# Minibinder swaps against a bdelloid CBM21 domain-containing protein

A tyrosine on one of the target's strands lay where the first and second helices of the starting binder met the surface, among other aromatic side chains. The target was a CBM21 domain-containing protein from Bdelloidea, possibly a single domain of it, and the binder had 63 residues in three helices.

Target: MTPPDQSANSLIQECIRNKLEQLCVVKTQLNLLSISPCRFDLSNFFKRSSSSASFNASKKLTNQYYLVSKYFTYKTNMIPLIYEQQVMLECLYTKDSIAYGTVRVHNRAYEKRVFARISENDWKTFEDIYGLHSMNYPNDNTDAFTFGLHLKTYDDNTKVPKQINFAICLQINNQELWDNNLGWNYILDILER

Starting binder: DEDEEDFALAIFGREVVQLARDNGLDIDPNAIFDAVFDSDEDFLNLPKSEKIIKIMEKVLEQQ

Predicted structure:
Amino acid sequence: MTPPDQSANSLIQECIRNKLEQLCVVKTQLNLLSISPCRFDLSNFFKRSSSSASFNASKKLTNQYYLVSKYFTYKTNMIPLIYEQQVMLECLYTKDSIAYGTVRVHNRAYEKRVFARISENDWKTFEDIYGLHSMNYPNDNTDAFTFGLHLKTYDDNTKVPKQINFAICLQINNQELWDNNLGWNYILDILER
Amino acid sequence: DEDEEDFALAIFGREVVQLARDNGLDIDPNAIFDAVFDSDEDFLNLPKSEKIIKIMEKVLEQQ
């Protein structure tokens, strides 16, 4: 059906239609990229019991806390930044008690390890969460790694922290290279339902 | 395996975000992720290319 507005919205609708046509081209490119048979096979990395919780039983989950990412901003021109600093958090998405991060790295060696170092207590202690290689981008010689940060369960006697701070590390050629958000670190807020 | 499915959805959502950005589409990445995670079983059985088209149609209609 026809779009409702014809002034500035008509120009916007034409831009949207042109972008939809570009998505058909992107669809073809993505099919080529997905020829790799292992891209969505994550079974080796989860290694957990396959019995999922019943959806009905988990609908009223006792998890009182969830994560919010309110400080992360997506960058518009990342490739030069990735070449400069070798590692960068590209994407951060929160759903319920889980945060998913995607790290982009300059592909300068075959053997690379990527992790997020997280702390809930102002760096008195920390934990490292390793990312899985999730994509190769040959056109700009970068790779993507994806990690999942799962909020802990807290008992009734534990004071729940307000925030998780984290930084990203790339281990390559016996070096550690860091993205610590220009010294501020990345932040996830812990909120109560 | 619900965790495995959600992790795969997160990887897929990020790939859609990257494809949109690579093609000059100015779309809020969170809108793409929200659409991916709001999928039903009919969506999950679609071929990958049809998943991408359906996600982008939904997101563009909301803008």

Nothing was measured: the structures were predicted, and each change in binding reflects how a model rated the interface. A script chose the swaps. Each mutant was built on and compared with the reference, the best design up to that point. Swapped residues belong to the binder, and the residues they touched belong to the target.

## Glutamate 4 to alanine, glutamate 15 to alanine

In helix 1, Glu4 rested on the target's Phe46 and Glu15 on its Met135. Computed binding went down, so the starting design remained the reference. The pose moved and the alanines only brushed those partners, suggesting that longer side chains had supplied useful packing.

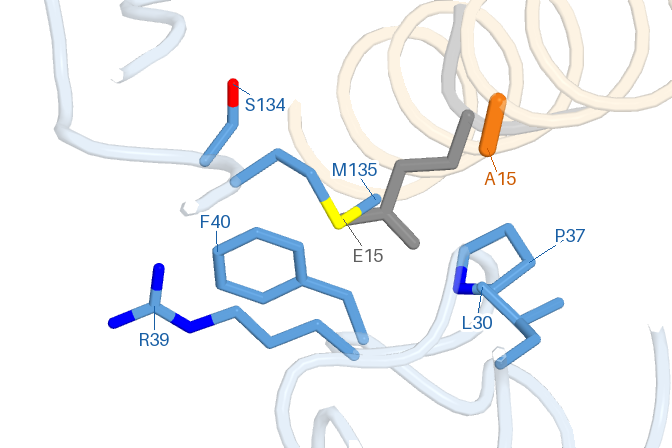
Glutamate 15 to alanine near Met135 and Phe40, with the old side chain gray, the new one orange and target residues blue. Dashes in these pictures mark polar contacts in a single prediction; the description keeps to bonds found in a majority of the models.

## Aspartate 3 to glutamate, glutamine 18 to valine, lysine 48 to leucine, isoleucine 53 to glutamate

In helix 1, Asp3 grazed Phe46 and His150, while Gln18 hydrogen-bonded to Arg104 and lay against Tyr137. In helix 3, Lys48 skimmed Leu30 and Phe40, and Ile53 leaned on Lys27. The modelled interaction got stronger, and this mutant became the reference.

In the altered pose, Leu48 settled against Leu30, Glu3 and Val18 made only light contact, and Glu53 had no steady partner. The binder's Arg21 traded a backbone hydrogen bond with Lys75 for packing against Met78 and a salt bridge to Glu90, though it came close to the positive Arg104. That rearrangement may have helped, but no single swap could be credited.

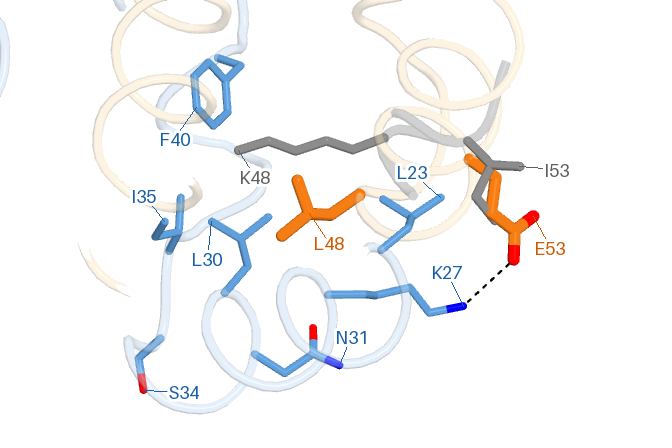
Lysine 48 to leucine and isoleucine 53 to glutamate, with the target's Lys27, Leu30 and Phe40.

## Glutamate 2 to tryptophan, proline 29 to tyrosine

Glu2, early in helix 1, had no steady partner, and Pro29 in helix 2 sat against Tyr74. The pair was computed to be unfavorable and was dropped. Trp2 found no partner either, and Tyr29 stayed on Tyr74. The binder shifted and its Phe7 left Phe147, perhaps to accommodate the bulkier tyrosine.

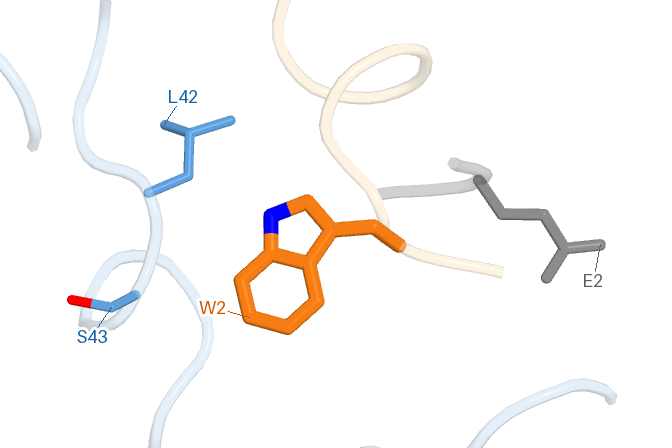
Glutamate 2 to tryptophan near the target's Leu42 and Ser43, with the old binder laid onto the new pose.

## Glutamate 3 to serine, valine 17 to leucine, isoleucine 52 to tryptophan, glutamate 53 to valine

Helix 1 lightly touched Phe46 and His150 through Glu3, and Tyr74 and Cys91 through Val17. In helix 3, Ile52 lay on Leu23 and Leu30, and Glu53 was free. This mutant was far inferior by the score and was set aside.

Ser3 lost contact, Leu17 reached Tyr74, Trp52 met Leu20 and Val53 grazed it. The larger side chains may have displaced the binder, whose Arg21 lost both Met78 and the Glu90 salt bridge.

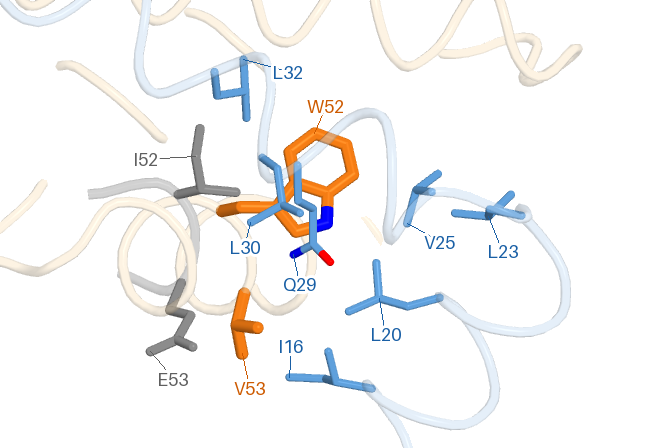
Isoleucine 52 to tryptophan and glutamate 53 to valine, with the target's Leu20, Leu23 and Leu30.

## Glutamate 3 to alanine, glutamate 4 to aspartate

Near the start of helix 1, Glu3 skimmed Phe46 and His150, and Glu4 rested on Leu42. The modelled interaction got weaker, leaving the reference unchanged. Although the pose moved, Ala3 packed against Phe46 and Asp4 kept Leu42, so the contacts offered no clear explanation.

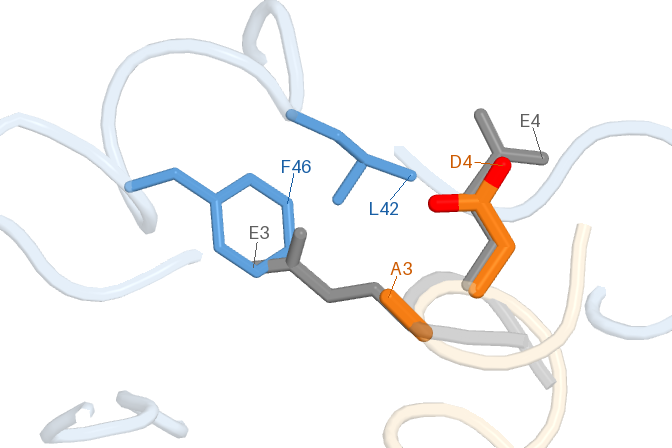
Glutamate 3 to alanine and glutamate 4 to aspartate by the target's Leu42 and Phe46, with the old binder laid onto the new pose.

## Isoleucine 11 to histidine, arginine 14 to aspartate, asparagine 23 to leucine, glutamine 63 to aspartate

In helix 1, Ile11 sat against Phe45, Ser134 and Thr146. Arg14 formed a salt bridge with Glu90, hydrogen-bonded to Tyr137 and lay along Cys91 and Thr102, near Arg104. Asn23 and the terminal Gln63 just reached Gln29 and Lys19, respectively.

Computed binding fell sharply, and the swaps were discarded. The model could not place this binder reliably. Plausibly, Asp14 repelled Glu90 and the polar His11 fitted poorly where isoleucine had packed.

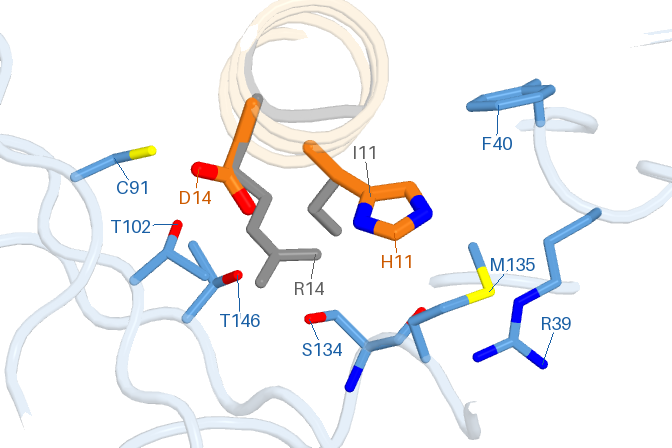
Isoleucine 11 to histidine and arginine 14 to aspartate near the target's Cys91, Thr102 and Thr146, with the mutant laid onto the earlier pose.

## Glutamate 4 to arginine, arginine 21 to tyrosine, asparagine 23 to alanine, leucine 48 to glycine

In helix 1, Glu4 touched Leu42, Asn23 grazed Gln29, and Arg21 lay on Thr76 and Met78 while pairing with Glu90. Leu48 in helix 3 met Leu30. The result was expected to be a much weaker binder and was not kept.

Arg4 and Gly48 lost contact, Ala23 met Val26, and Tyr21 kept only Thr76. As the pose changed, the binder's Arg14 also lost its packing against Tyr137. Removing the salt bridge from position 21 probably contributed.

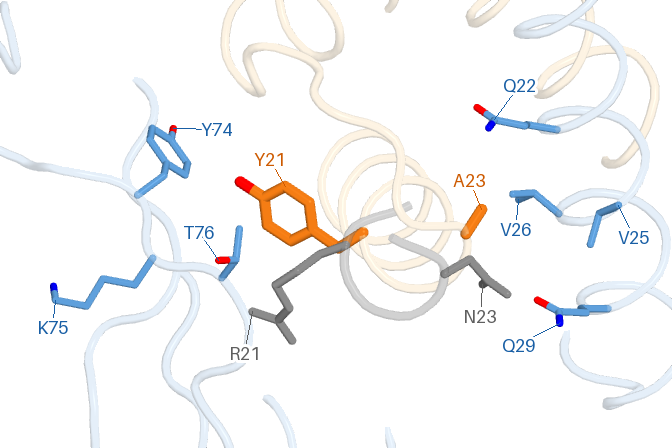
Arginine 21 to tyrosine and asparagine 23 to alanine, with the target's Val26, Gln29 and Thr76.

## Phenylalanine 7 to aspartate, leucine 25 to isoleucine, proline 29 to glutamine, glutamate 53 to isoleucine

Phe7 in helix 1 nestled among Phe45, Thr146 and Phe147. Leu25, in a loop, touched Gln22, Pro29 in helix 2 touched Tyr74, and Glu53 in helix 3 was free. These swaps were computed to be highly unfavorable, and the reference stood. No dependable pose emerged. A small, charged aspartate in an aromatic patch was the likeliest cause, though it was not tested alone.

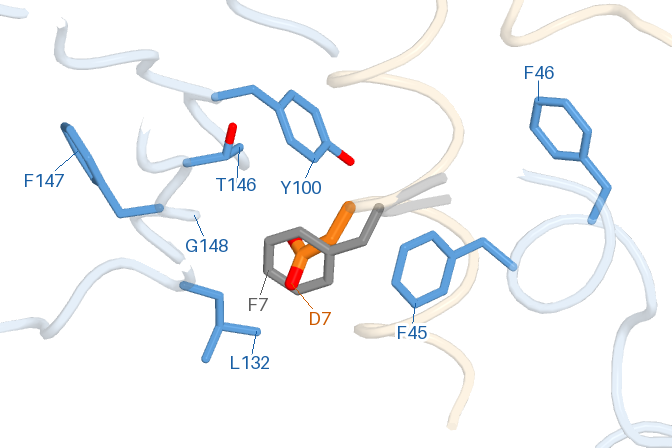
Phenylalanine 7 to aspartate among the target's Phe45, Phe46, Tyr100 and Phe147.

## Arginine 14 to histidine, phenylalanine 33 to tyrosine

Arg14 in helix 1 engaged Glu90, Cys91, Thr102 and Tyr137, with its charge close to Arg104. Phe33 in helix 2 covered Cys91 and Tyr93. The mutant was superior by the score and took over as the reference.

His14 kept the packing and hydrogen-bonded to both Glu90 and Tyr137, while Tyr33 retained the phenylalanine's partners. The binder's Glu3 closed in on Phe46 and its Val18 on Tyr137. Histidine, usually uncharged, may have satisfied Glu90 without repelling Arg104, but the tyrosine's share could not be separated.

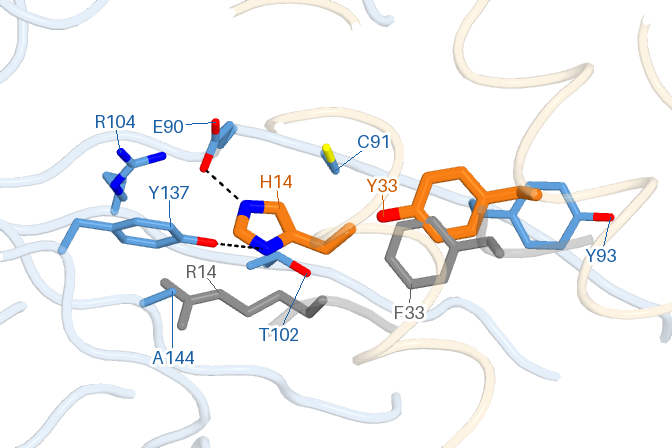
Arginine 14 to histidine and phenylalanine 33 to tyrosine, with the target's Glu90, Tyr93, Arg104 and Tyr137.

## Glutamate 5 to valine, proline 29 to leucine, asparagine 30 to tryptophan, tyrosine 33 to valine

Glu5 in helix 1 brushed the target's Pro37. In helix 2, Pro29 met Tyr74, Asn30 skimmed Tyr74, Leu92 and Tyr93, and Tyr33 covered Cys91 and Tyr93. The modelled interaction got far weaker, and nothing was carried forward. The binder's position became uncertain, possibly because valine could not replace a ring on the strand and tryptophan crowded the surface beside it.

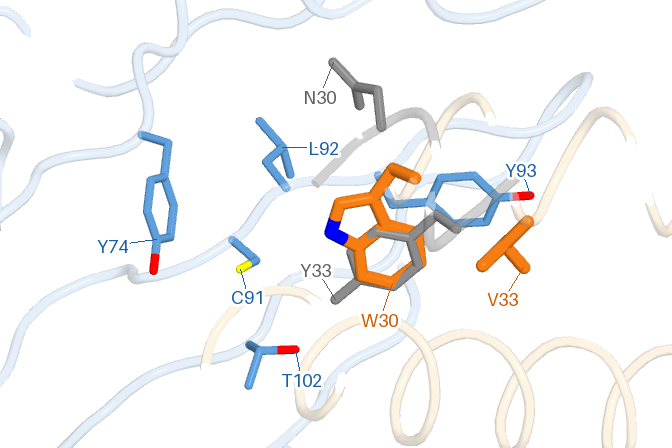
Asparagine 30 to tryptophan and tyrosine 33 to valine, with the target's Tyr74, Cys91 and Tyr93.

## Glutamate 3 to valine, glutamate 15 to glutamine, phenylalanine 37 to glutamate, glutamate 53 to tyrosine

In helix 1, Glu3 touched Phe46 and hydrogen-bonded to His150, while Glu15 paired with Lys27, touched Met135 and hydrogen-bonded to Tyr137. Phe37 in helix 2 spanned Tyr93, Lys95 and Tyr100, and Glu53 in helix 3 paired with Arg17. Computed binding went down, so the reference held.

In the shifted pose, Val3 kept only Phe46 and Gln15 only Met135. Tyr53 packed on Arg17 and Leu20, and Glu37 gained a salt bridge to Lys95 but left Tyr100. The new contacts apparently did not repay the lost polar bonds and packing.

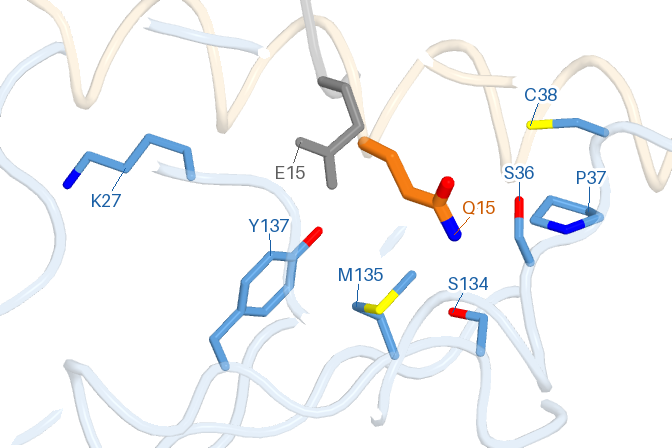
Glutamate 15 to glutamine, with the target's Lys27, Met135 and Tyr137.

## Valine 17 to phenylalanine, tyrosine 33 to tryptophan, phenylalanine 37 to tyrosine, leucine 44 to aspartate

Val17 in helix 1 grazed Cys91. In helix 2, Tyr33 lay on Cys91 and Tyr93, and Phe37 on Tyr93, Lys95 and Tyr100. Leu44, in a loop, met the target's Pro37. The mutant proved far inferior by the score and was rejected.

Phe17 reached Tyr74, Glu90 and Cys91, and Trp33 kept the same partners, but Tyr37 left Tyr100 and Asp44 lost contact. The added bulk may have pushed the binder out of position.

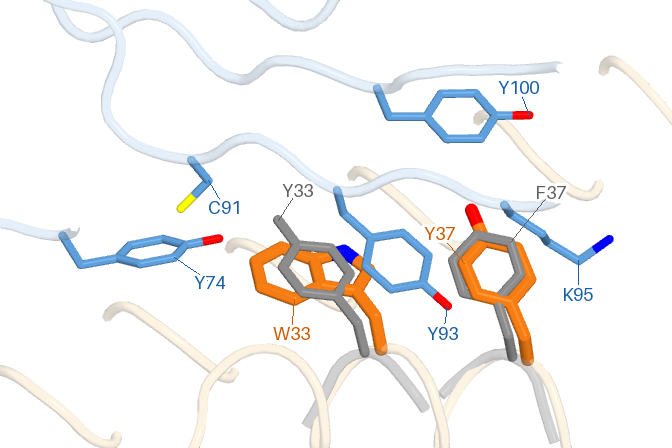
Tyrosine 33 to tryptophan and phenylalanine 37 to tyrosine by the target's Tyr93 and Tyr100, with the old binder laid onto the new pose.

## Leucine 19 to threonine, serine 49 to glutamate

Leu19 in helix 1 rested on Ile16, and Ser49 in helix 3 had no steady partner. A weaker binder was predicted, and neither swap was retained. Thr19 met the target's Lys19 instead, and Glu49 paired with Arg17. The accompanying shift took the binder's Phe7 off Leu42 and Tyr100, which may have outweighed the new salt bridge.

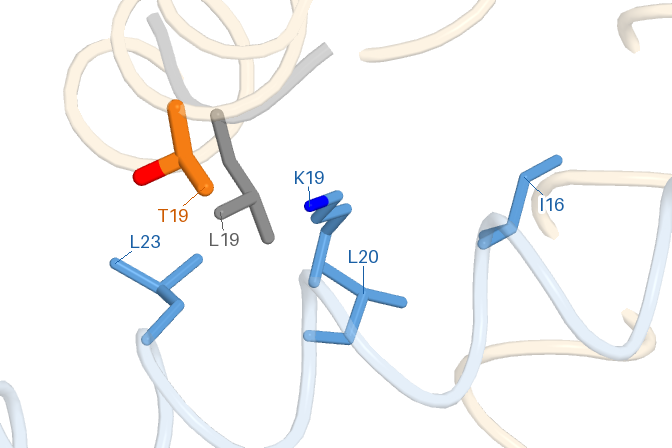
Leucine 19 to threonine, with the target's Ile16, Lys19, Leu20 and Leu23.

## Phenylalanine 37 to methionine, leucine 48 to asparagine

Phe37 in helix 2 spanned Tyr93, Lys95 and Tyr100, while Leu48 in helix 3 now only skimmed Leu20 and Asn31. Computed binding was about level, so the reference stayed. Met37 kept the same partners and added a backbone hydrogen bond with Lys95, and Asn48 grazed Lys27. A flexible nonpolar side chain seemed able to stand in for the ring.

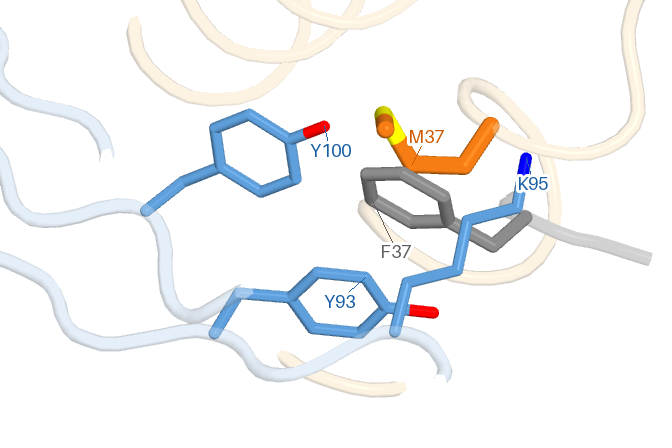
Phenylalanine 37 to methionine, with the target's Tyr93, Lys95 and Tyr100.

## Leucine 44 to isoleucine, isoleucine 52 to valine, methionine 56 to phenylalanine, leucine 60 to tyrosine

The loop's Leu44 touched Pro37. Along helix 3, Ile52 met Ile16 and Leu20, Met56 met Ile16, and Leu60 met Ile12. The modelled interaction hardly changed, and the swaps were not adopted. Ile44 and Val52 lost contact, Phe56 brushed Leu20, Tyr60 moved to Ile16, and the binder's Asn30 gained a hydrogen bond to Tyr74. This region appeared tolerant of different nonpolar packing.

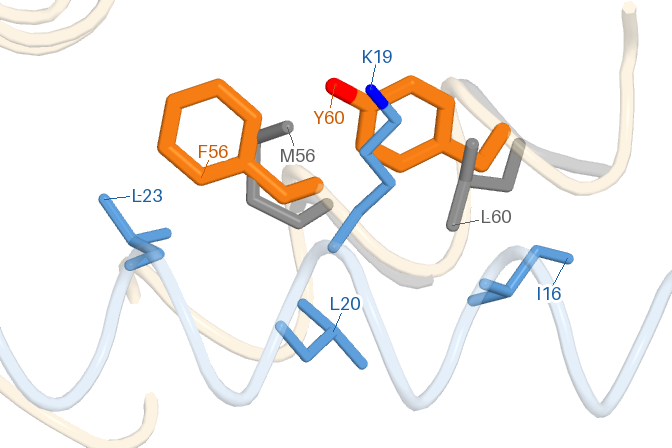
Methionine 56 to phenylalanine and leucine 60 to tyrosine by the target's Ile16 and Leu20, with the old binder laid onto the new pose.

## The resulting design and the site's preferences

The best design was the mutant that introduced His14 and Tyr33 on top of Glu3, Val18, Leu48 and Glu53. It was superior to the start by the score, with a confidently predicted interface.

Final binder: DEEEEDFALAIFGHEVVVLARDNGLDIDPNAIYDAVFDSDEDFLNLPLSEKIEKIMEKVLEQQ

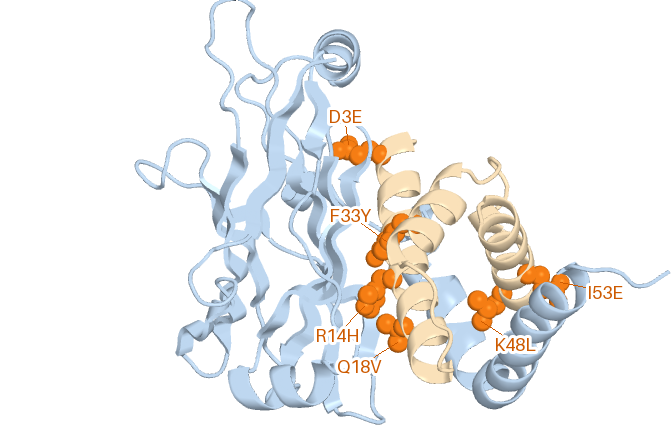
The final complex, with the target pale blue, the binder pale orange and side chains that differ from the start as orange spheres.

The predictions favored an interface carried by helices 1 and 2, although swaps always came in groups and individual roles remained inferences. Binder positions 7 and 11 suited nonpolar side chains: phenylalanine among the target's Phe46, Tyr100 and Phe147, and isoleucine against Thr146. Position 14 suited histidine bonding to Glu90 and Tyr137, supported by arginine at 21 for Glu90 and glutamates at 3 and 15 for His150 and Lys27. Helix 2 did best with proline at 29, tyrosine at 33 over Cys91 and Tyr93, and phenylalanine or methionine at 37 reaching Tyr100. Helix 3 was more forgiving.

The predictions argued against acids at 7, 14 and 37, extra bulk at 17, tryptophan at 30, 33 or 52, and new salt bridges that came at the cost of packing against the target's Tyr100.